# Substitutions in a minibinder against a DUF4286 family protein

The target was a DUF4286 family protein from Nevskiaceae.

Target sequence: MVRSLFLVLSDSTSPETDGEFNRWYSEQHLQDVSKVPGVISATRYRIEKGVTVLPGVNADRHAYVAIYEIEAKTTEELETFAAALRKGIDSGAVDISPTLDFQGVTGSLCVPITPRVTKEG

Starting binder sequence: GVFRSPEEKEEALIGYRIYAMITAKQAAHRIELAVRRLRAAGASEELVERVRREGEEELERLKRFLAAGYEVLESLP

Predicted starting complex, target first:
């Protein structure tokens, strides 16, 4: 029921490339990654830097988040997903823009450790 | 060079191809950004095109370097 995530934090290479970066990511890259075997859904977010959650608690330094729900939970299944993603990038099926700050991008494979918790009511 | 398995070598080759592709794309994009900046500053098209040609020559040298690195990696046992 609760799915694993492929969680990607990213920036464009500069303010100057940010528009092109977002167009590419939203209109091309999200679709390319969604076609990798095991991906169920994909959504992008901009990290809001102008709202303080708590004093002394800072937002992540990246500007953007992509969240992919994936059908992979065991280490073997996660390795299979990662290998498929690498093959997609290698073949060109998953495009990589030069506007992506590749040295700063992070990608995490996250497995659920709780059931889904919902509010009452 | 010493790969422990054919699978380890394959993973290294994939990693290198991805690195090389990204590196070349970024270099090409830096040329485009330089051209955009020169035009915005009012440089003549003649000067802009000279800079573009110089950048493209550097890009071709970079691609040859990356290809040479790949050939070395591929040749390792």
């Amino acid at each position: 029921m609760v799915r694993s995530l492929f969680l990607v934090l990213s920036d464009s290479t500069s303010p100057e490339t940010d528009g092109e970066f977002n167009r590419w990511y939203s209109e091309q890259h999200l679709q390319d990654v969604s076609k990798v075997p095991g991906v169920i859904s994909a959504t992008r977010y901009r990290i809001e830097k102008g709202v303080t959650v708590l004093p002394g608690v800072n937002a992540d330094r990246h500007a953007y988040v992509a969240i992919y729900e994936i059908e992979a939970k065991t280490t073997e299944e996660l390795e299979t997903f990662a290998a498929a993603l690498r093959k997609g990038i290698d073949s060109g099926a998953v495009d990589i823009s030069p506007t992506l700050d590749f040295q700063g991008v992070t990608g995490s494979l996250c497995v659920p450790i709780t059931p889904r918790v919902t509010k009452e009511g | 060079g010493v790969f422990r398995s054919p699978e380890e070598k394959e993973e290294a080759l994939i990693g290198y191809r991805i690195y090389a592709m990204i590196t070349a794309k970024q270099a090409a994009h830096r040329i485009e950004l330089a051209v955009r900046r020169l035009r915005a500053a009012g440089a003549s098209e003649e000067l802009v095109e000279r800079v573009r040609r110089e950048g493209e020559e550097e890009l071709e040298r970079l691609k040859r370097f990356l290809a040479a690195g790949y050939e070395v990696l591929e040749s390792l046992p």

Nothing was measured at the bench: all structures and effects on binding were computed.

Mutant 1. With p.Ile22Val, p.Ala40Arg and p.Arg64Glu, predicted binding was far better than that of the starting design. On the binder's first helix, Val22 kept the hydrophobic contacts of isoleucine with target Ile96 and Phe102, while Arg40 formed a salt bridge to target Glu16 that alanine could not make. Position 64, on the second helix, stayed out of contact. The new charge pair plausibly helped, although no substitution was tested alone. This mutant became the working design.

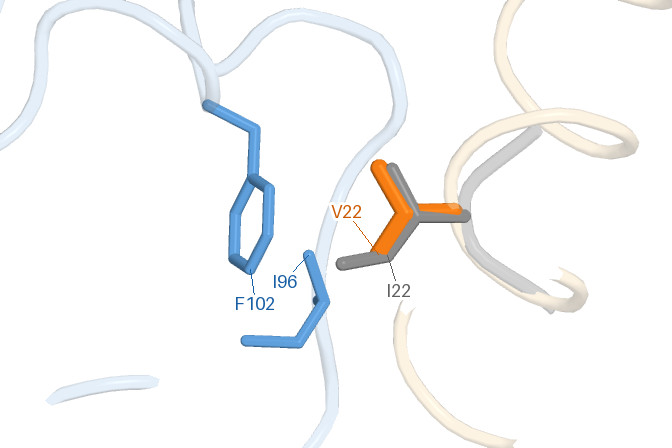
The p.Ile22Val substitution, with the old side chain in gray, the new one in orange, and target Ile96 and Phe102 in blue. Throughout, dashed lines are the polar contacts of just the one model drawn; only those that persist from model to model count as bonds in the text.

Mutant 2. The affinity of the p.Val22Phe and p.Gln26Glu mutant was estimated to be far below that of the working design. Binder Val22 had rested against target Ile96 and Phe102, and binder Gln26 had met target Pro98 while hydrogen bonding to the Leu100 backbone. No reliable bound structure emerged, so crowding by the phenyl ring and loss of the amide's hydrogen bond donor remained only possible explanations. Neither substitution was kept.

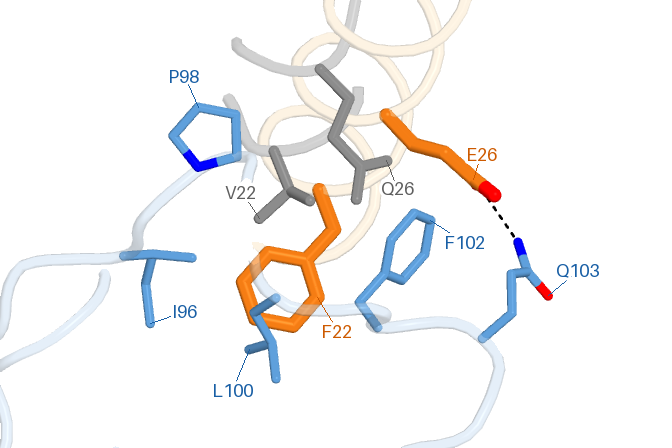
The p.Val22Phe and p.Gln26Glu substitutions beside target Ile96, Pro98, Leu100 and Phe102.

Mutant 3. After p.Val22Phe and p.Lys25Tyr, the complex was expected to form far less readily. Binder Lys25 had made a salt bridge with target Asp95 and a hydrogen bond to the target's Ile96 backbone. Tyrosine lacks the charge for that bridge, and phenylalanine may again have been too bulky at binder position 22. The mutant could not be placed with confidence and was dropped.

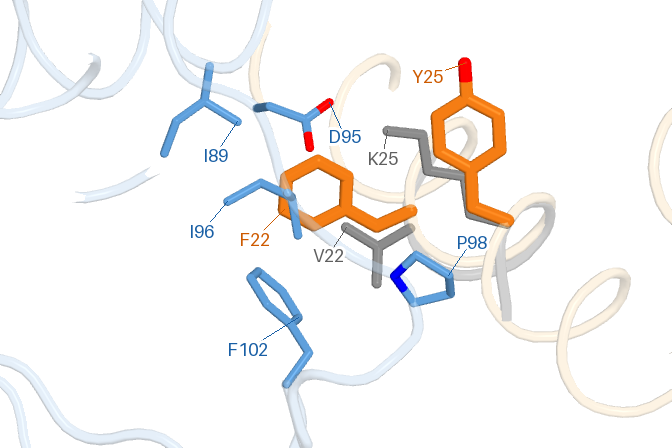
The p.Val22Phe and p.Lys25Tyr substitutions, overlaid on the earlier design's pose, with target Asp95, Ile96, Pro98 and Phe102.

Mutant 4. Making p.Met21Leu and p.Leu33Thr left predicted binding much poorer. Binder Met21 had lain against target Ile96, and binder Leu33 against target Glu16 and Thr17. Branched leucine may not reproduce the reach of flexible methionine, and threonine is shorter than leucine and less suited to a helix. Without a trustworthy complex, neither idea could be checked, and the working design stood.

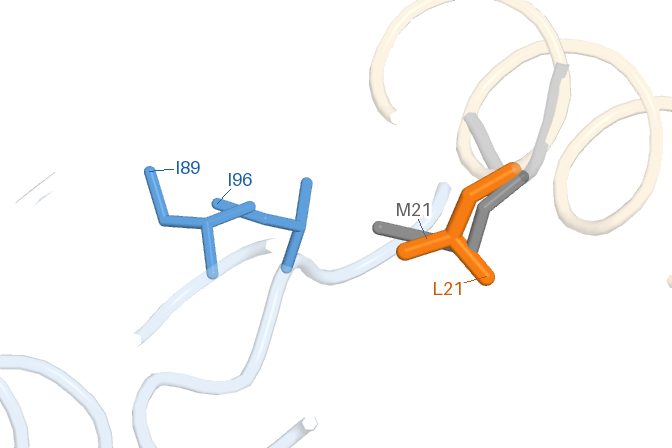
The p.Met21Leu substitution near target Ile89 and Ile96.

Mutant 5. The mutant carrying p.Met21Leu, p.Val48Ala and p.Ala67Asp had a far lower estimated affinity than the working design. Its position on the target was uncertain, and it was discarded. Of the binder residues replaced, only Met21 had touched the target, at Ile96. The repeated loss cast suspicion on leucine there, though the second-helix substitutions could also have disturbed the binder's fold.

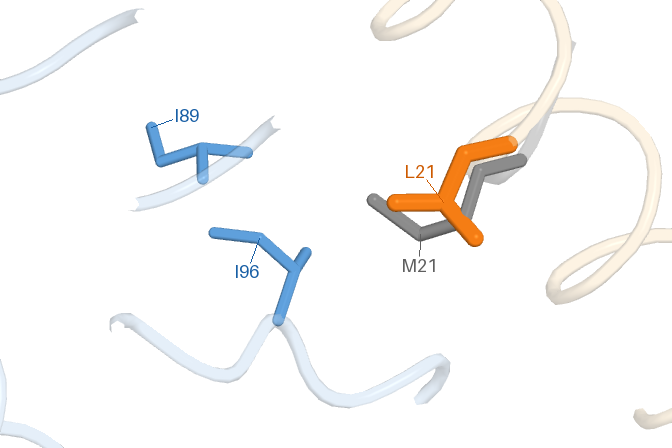
Target Ile89 and Ile96 alongside the binder's p.Met21Leu substitution.

Mutant 6. Given p.Arg17Tyr and p.Arg37Lys, the binder was predicted to associate with the target much less readily. Its Arg17 and Arg37 had formed salt bridges with target Asp90 and Glu16, respectively. Lysine preserves the positive charge and tyrosine does not, making position 17 the likelier culprit, but no dependable structure was available to confirm this. Both arginines were retained.

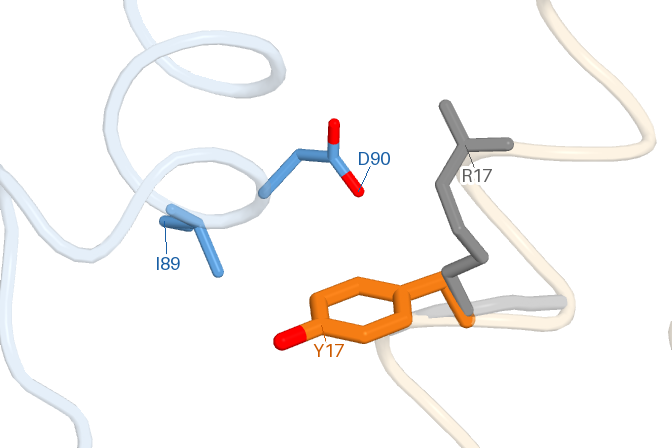
The p.Arg17Tyr substitution with target Ile89 and Asp90.

Mutant 7. With p.Ile18Val and p.Val22Asn, binding was expected to be far poorer. Binder Ile18 had nestled against Arg86, Ile89 and Asp90 on a target helix, and binder Val22 against target loop residues Ile96 and Phe102. Shortening one side chain and making the other polar probably eroded this largely nonpolar packing. No convincing binding mode was found, and the pair was set aside.

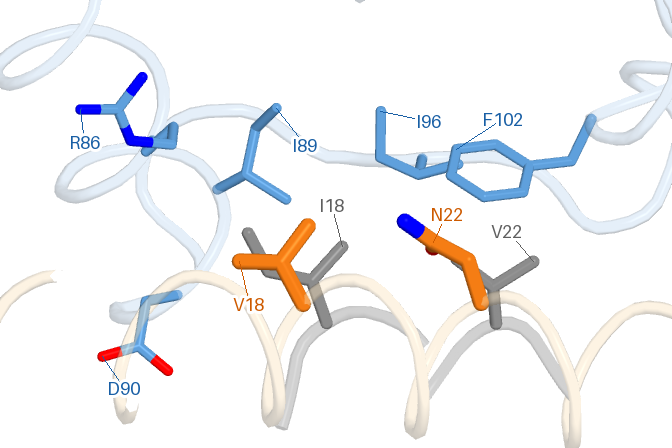
The p.Ile18Val and p.Val22Asn substitutions among target Arg86, Ile89, Asp90, Ile96 and Phe102.

Mutant 8. For p.Arg50Glu with p.Pro77Asn, estimated affinity was higher than that of the working design. Binder position 50 lay on the second helix and position 77 at the C terminus, and neither engaged the target before or after. The contacts therefore did not explain the gain, though an indirect effect of charge or backbone flexibility was conceivable. Both substitutions entered the working design.

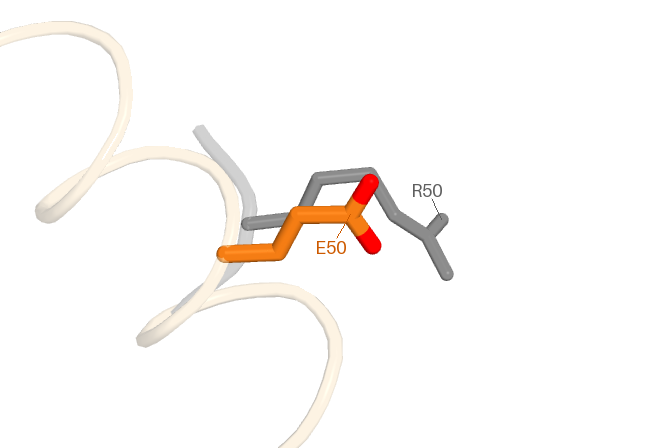
The p.Arg50Glu substitution, with no target residue near enough to draw.

Mutant 9. Following p.Ala24Arg and p.Ser75Ala, the complex was predicted to form about as readily as before. These binder positions, on the first and second helix respectively, made no lasting target contact with either old or new side chains. Binder Lys25 picked up packing against target Pro98 without evident benefit, and the working design was unchanged.

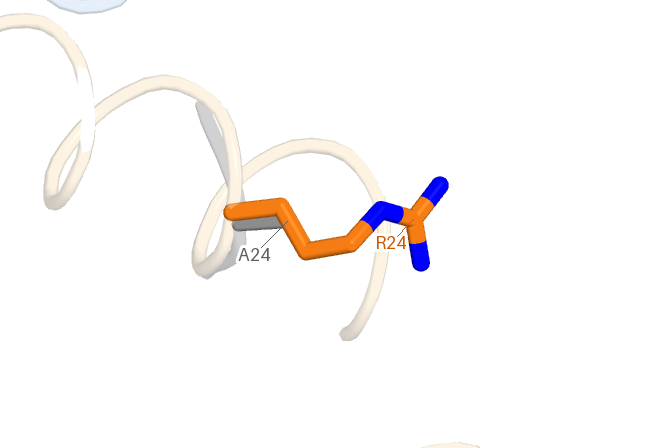
The p.Ala24Arg substitution, with no target residue in range.

Mutant 10. Introducing p.Arg17Val and p.Gln26Asp made modelled binding much poorer. Valine could not replace the salt bridge from binder Arg17 to target Asp90, and aspartate put a short, charged group where binder Gln26 had leaned on target Pro98. Both also favor helices less than the residues they replaced. Any of these effects might have mattered, as the bound arrangement was unresolved. The mutant was rejected.

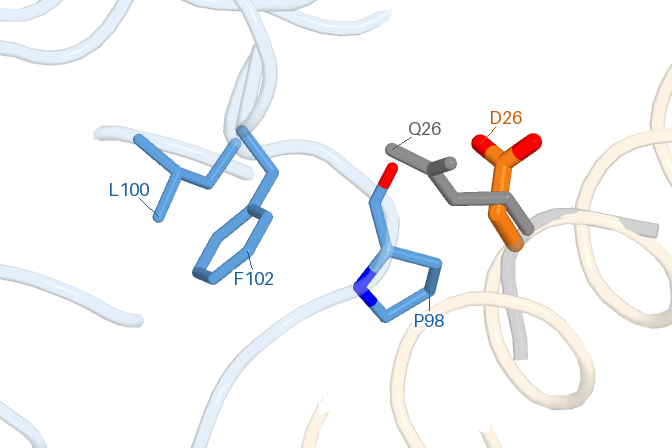
The p.Gln26Asp substitution, overlaid on the earlier design's pose, with target Pro98, Leu100 and Phe102.

Mutant 11. The affinity of the p.Tyr19Lys and p.Ile31Thr mutant was estimated to exceed that of the working design. Both positions on the binder's first helix became more polar, and neither had a stable target contact before or after. Binder Lys25 gained packing against target Pro98, but the same contact had brought no advantage in mutant 9, so the cause remained unclear. This mutant became the working design.

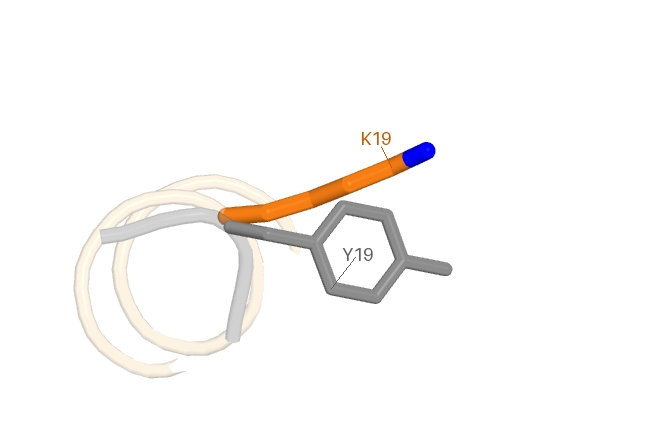
The p.Tyr19Lys substitution, with no target residue close enough to show.

Mutant 12. Once the binder carried p.Arg17Leu and p.Ile18Val, its complex was expected to form far less readily. Leucine removed the charge that had paired with target Asp90, while valine trimmed the side chain that had covered target Arg86, Ile89 and Asp90. Together they may have loosened the hold on that target helix, though the mutant's placement was too uncertain to tell. Neither was carried forward.

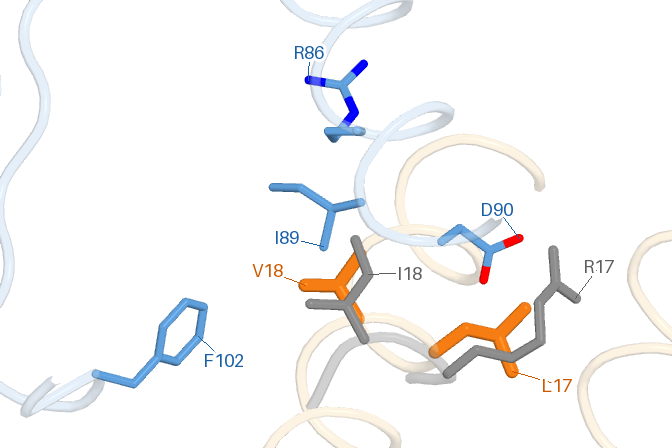
The p.Arg17Leu and p.Ile18Val substitutions with target Arg86, Ile89, Asp90 and Phe102.

Mutant 13. With p.Gly15Asp and p.Val48Ile, predicted binding was comparable to that of the working design. Binder positions 15 and 48, one on each helix, remained free of persistent target contacts. Binder Ile14 lost its packing against target Arg86, which suggested that this particular contact was dispensable here. The substitutions were not adopted.

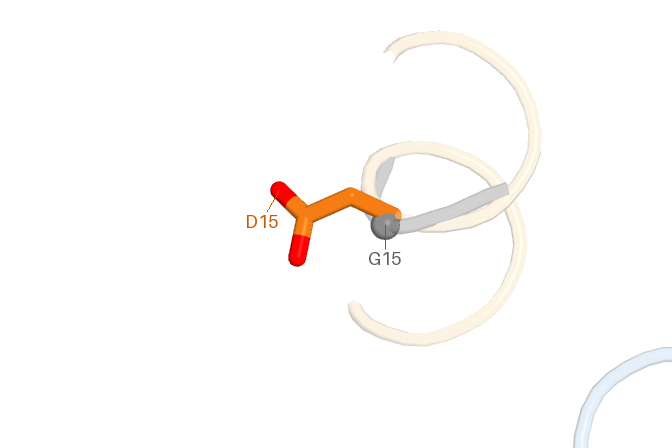
The p.Gly15Asp substitution, with no target residue within drawing distance.

Mutant 14. Combining p.Ala24Arg, p.Glu57Lys and p.Arg61Ala gave an estimated affinity close to that of the working design. None of these binder positions, 24 on the first helix and the others on the second, engaged the target in either form. The sites appeared to tolerate this redistribution of charge, but the working design stayed as it was.

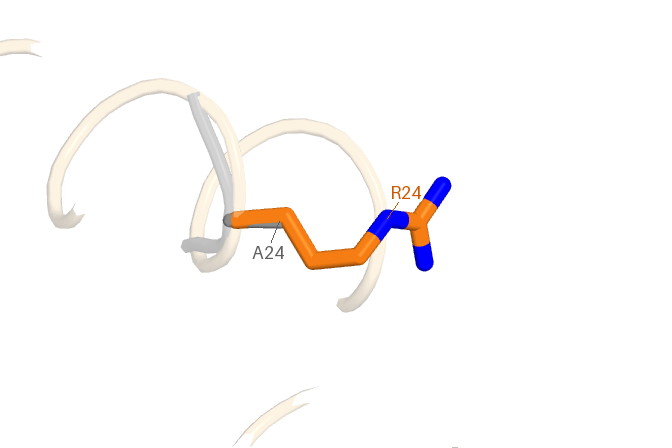
The binder's p.Ala24Arg substitution, with no target residue nearby to draw.

Mutant 15. After p.Met21Lys, p.Gln26Asn and p.Glu54Ala, the complex was predicted to form less readily. Binder Lys21 exchanged methionine's packing against target Ile96 for hydrogen bonds to the backbone of target Ile89 and Asp90. The binder's shorter Asn26 only grazed target Pro98, its Lys25 lost contact with that proline, and its position 54 stayed outside the interface. The new polar bonds apparently did not repay the lost packing, and the mutant was dropped.

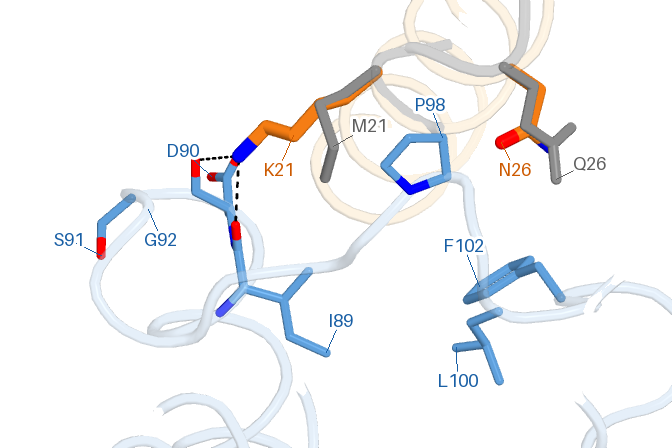
The p.Met21Lys and p.Gln26Asn substitutions with target residues including Ile89, Asp90, Pro98 and Leu100.

Mutant 16. Making p.Gly1Ser, p.Glu57Lys and p.Ala67Glu was expected to leave binding about the same. The binder's N-terminal residue and the two second-helix positions had no sustained contact with the target, and their replacements added none, consistent with the neutral outcome. The working design was retained.

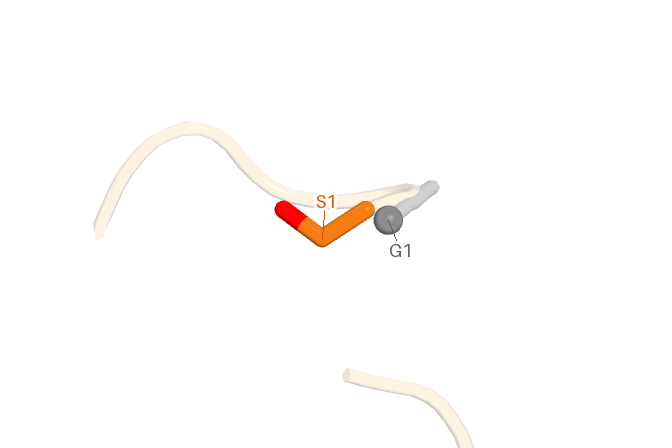
The p.Gly1Ser substitution, with no target residue close enough to appear.

Mutant 17. The mutant with p.Glu11Ile, p.Ile14Thr and p.Lys25Tyr had an estimated affinity far below that of the working design. Binder Ile11 offered only packing against target Arg86, where glutamate had made a salt bridge, and binder Thr14 still touched target Asp90 but no longer Arg86. Binder Tyr25 gave up lysine's bonds to target Asp95 and the Ile96 backbone, merely brushing Ile96 and Pro98. Binder Ile18 also lost contact with target Arg86 and Asp90, although binder Gln26 gained a hydrogen bond to the target's Leu100 backbone. The lost charge pairs and packing probably shared the blame, and none of the substitutions was kept.

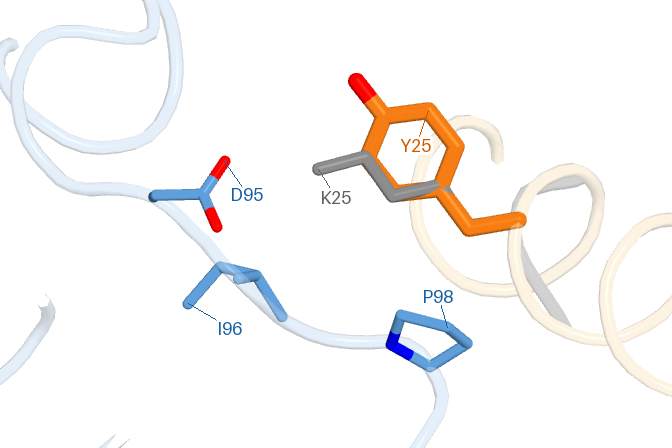
The p.Lys25Tyr substitution beside target Asp95, Ile96 and Pro98.

The best design overall was mutant 11, which carried p.Tyr19Lys, p.Ile22Val, p.Ile31Thr, p.Ala40Arg, p.Arg50Glu, p.Arg64Glu and p.Pro77Asn. It was predicted to bind far better than the starting design, and its interface was modelled with confidence.

Final binder sequence: GVFRSPEEKEEALIGYRIKAMVTAKQAAHRTELAVRRLRRAGASEELVEEVRREGEEELERLKEFLAAGYEVLESLN

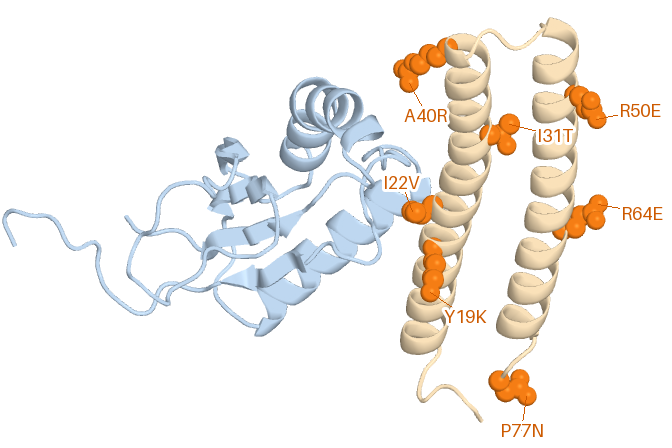
The whole final complex, with the target in pale blue, the binder in pale orange, and side chains that differ from the start as orange spheres.

For this target, the predictions favored a binding helix with a hydrophobic middle and complementary charges along its length. In the middle, binder Ile14 and Ile18 lay against target Arg86 and Asp90, with Ile18 also reaching target Ile89. Binder Met21 and Val22 met target Ile96, and Val22 also touched target Phe102. The apparent preference was for a flexible nonpolar side chain at 21 and a compact aliphatic one at 22. The binder's polar Gln26 and His29 rested on target Pro98, His29 hydrogen bonded to target Glu20, and binder Leu33 covered target Glu16 and Thr17.

The favored charges were an acid at binder position 11, facing target Arg86, and long basic side chains at binder positions 17 for target Asp90, 25 for Asp95, 36 for Glu20, and 37 and 40 for Glu16.

The predictions disfavored mutants that removed the charge at binder position 17 or 25, put an aromatic or polar residue at 22, shortened Ile18, or replaced Met21 or Gln26. Because substitutions always came in groups, each of these preferences is an inference. Mutants confined to positions without target contacts were neutral or better in predicted binding, making those the safer places to explore.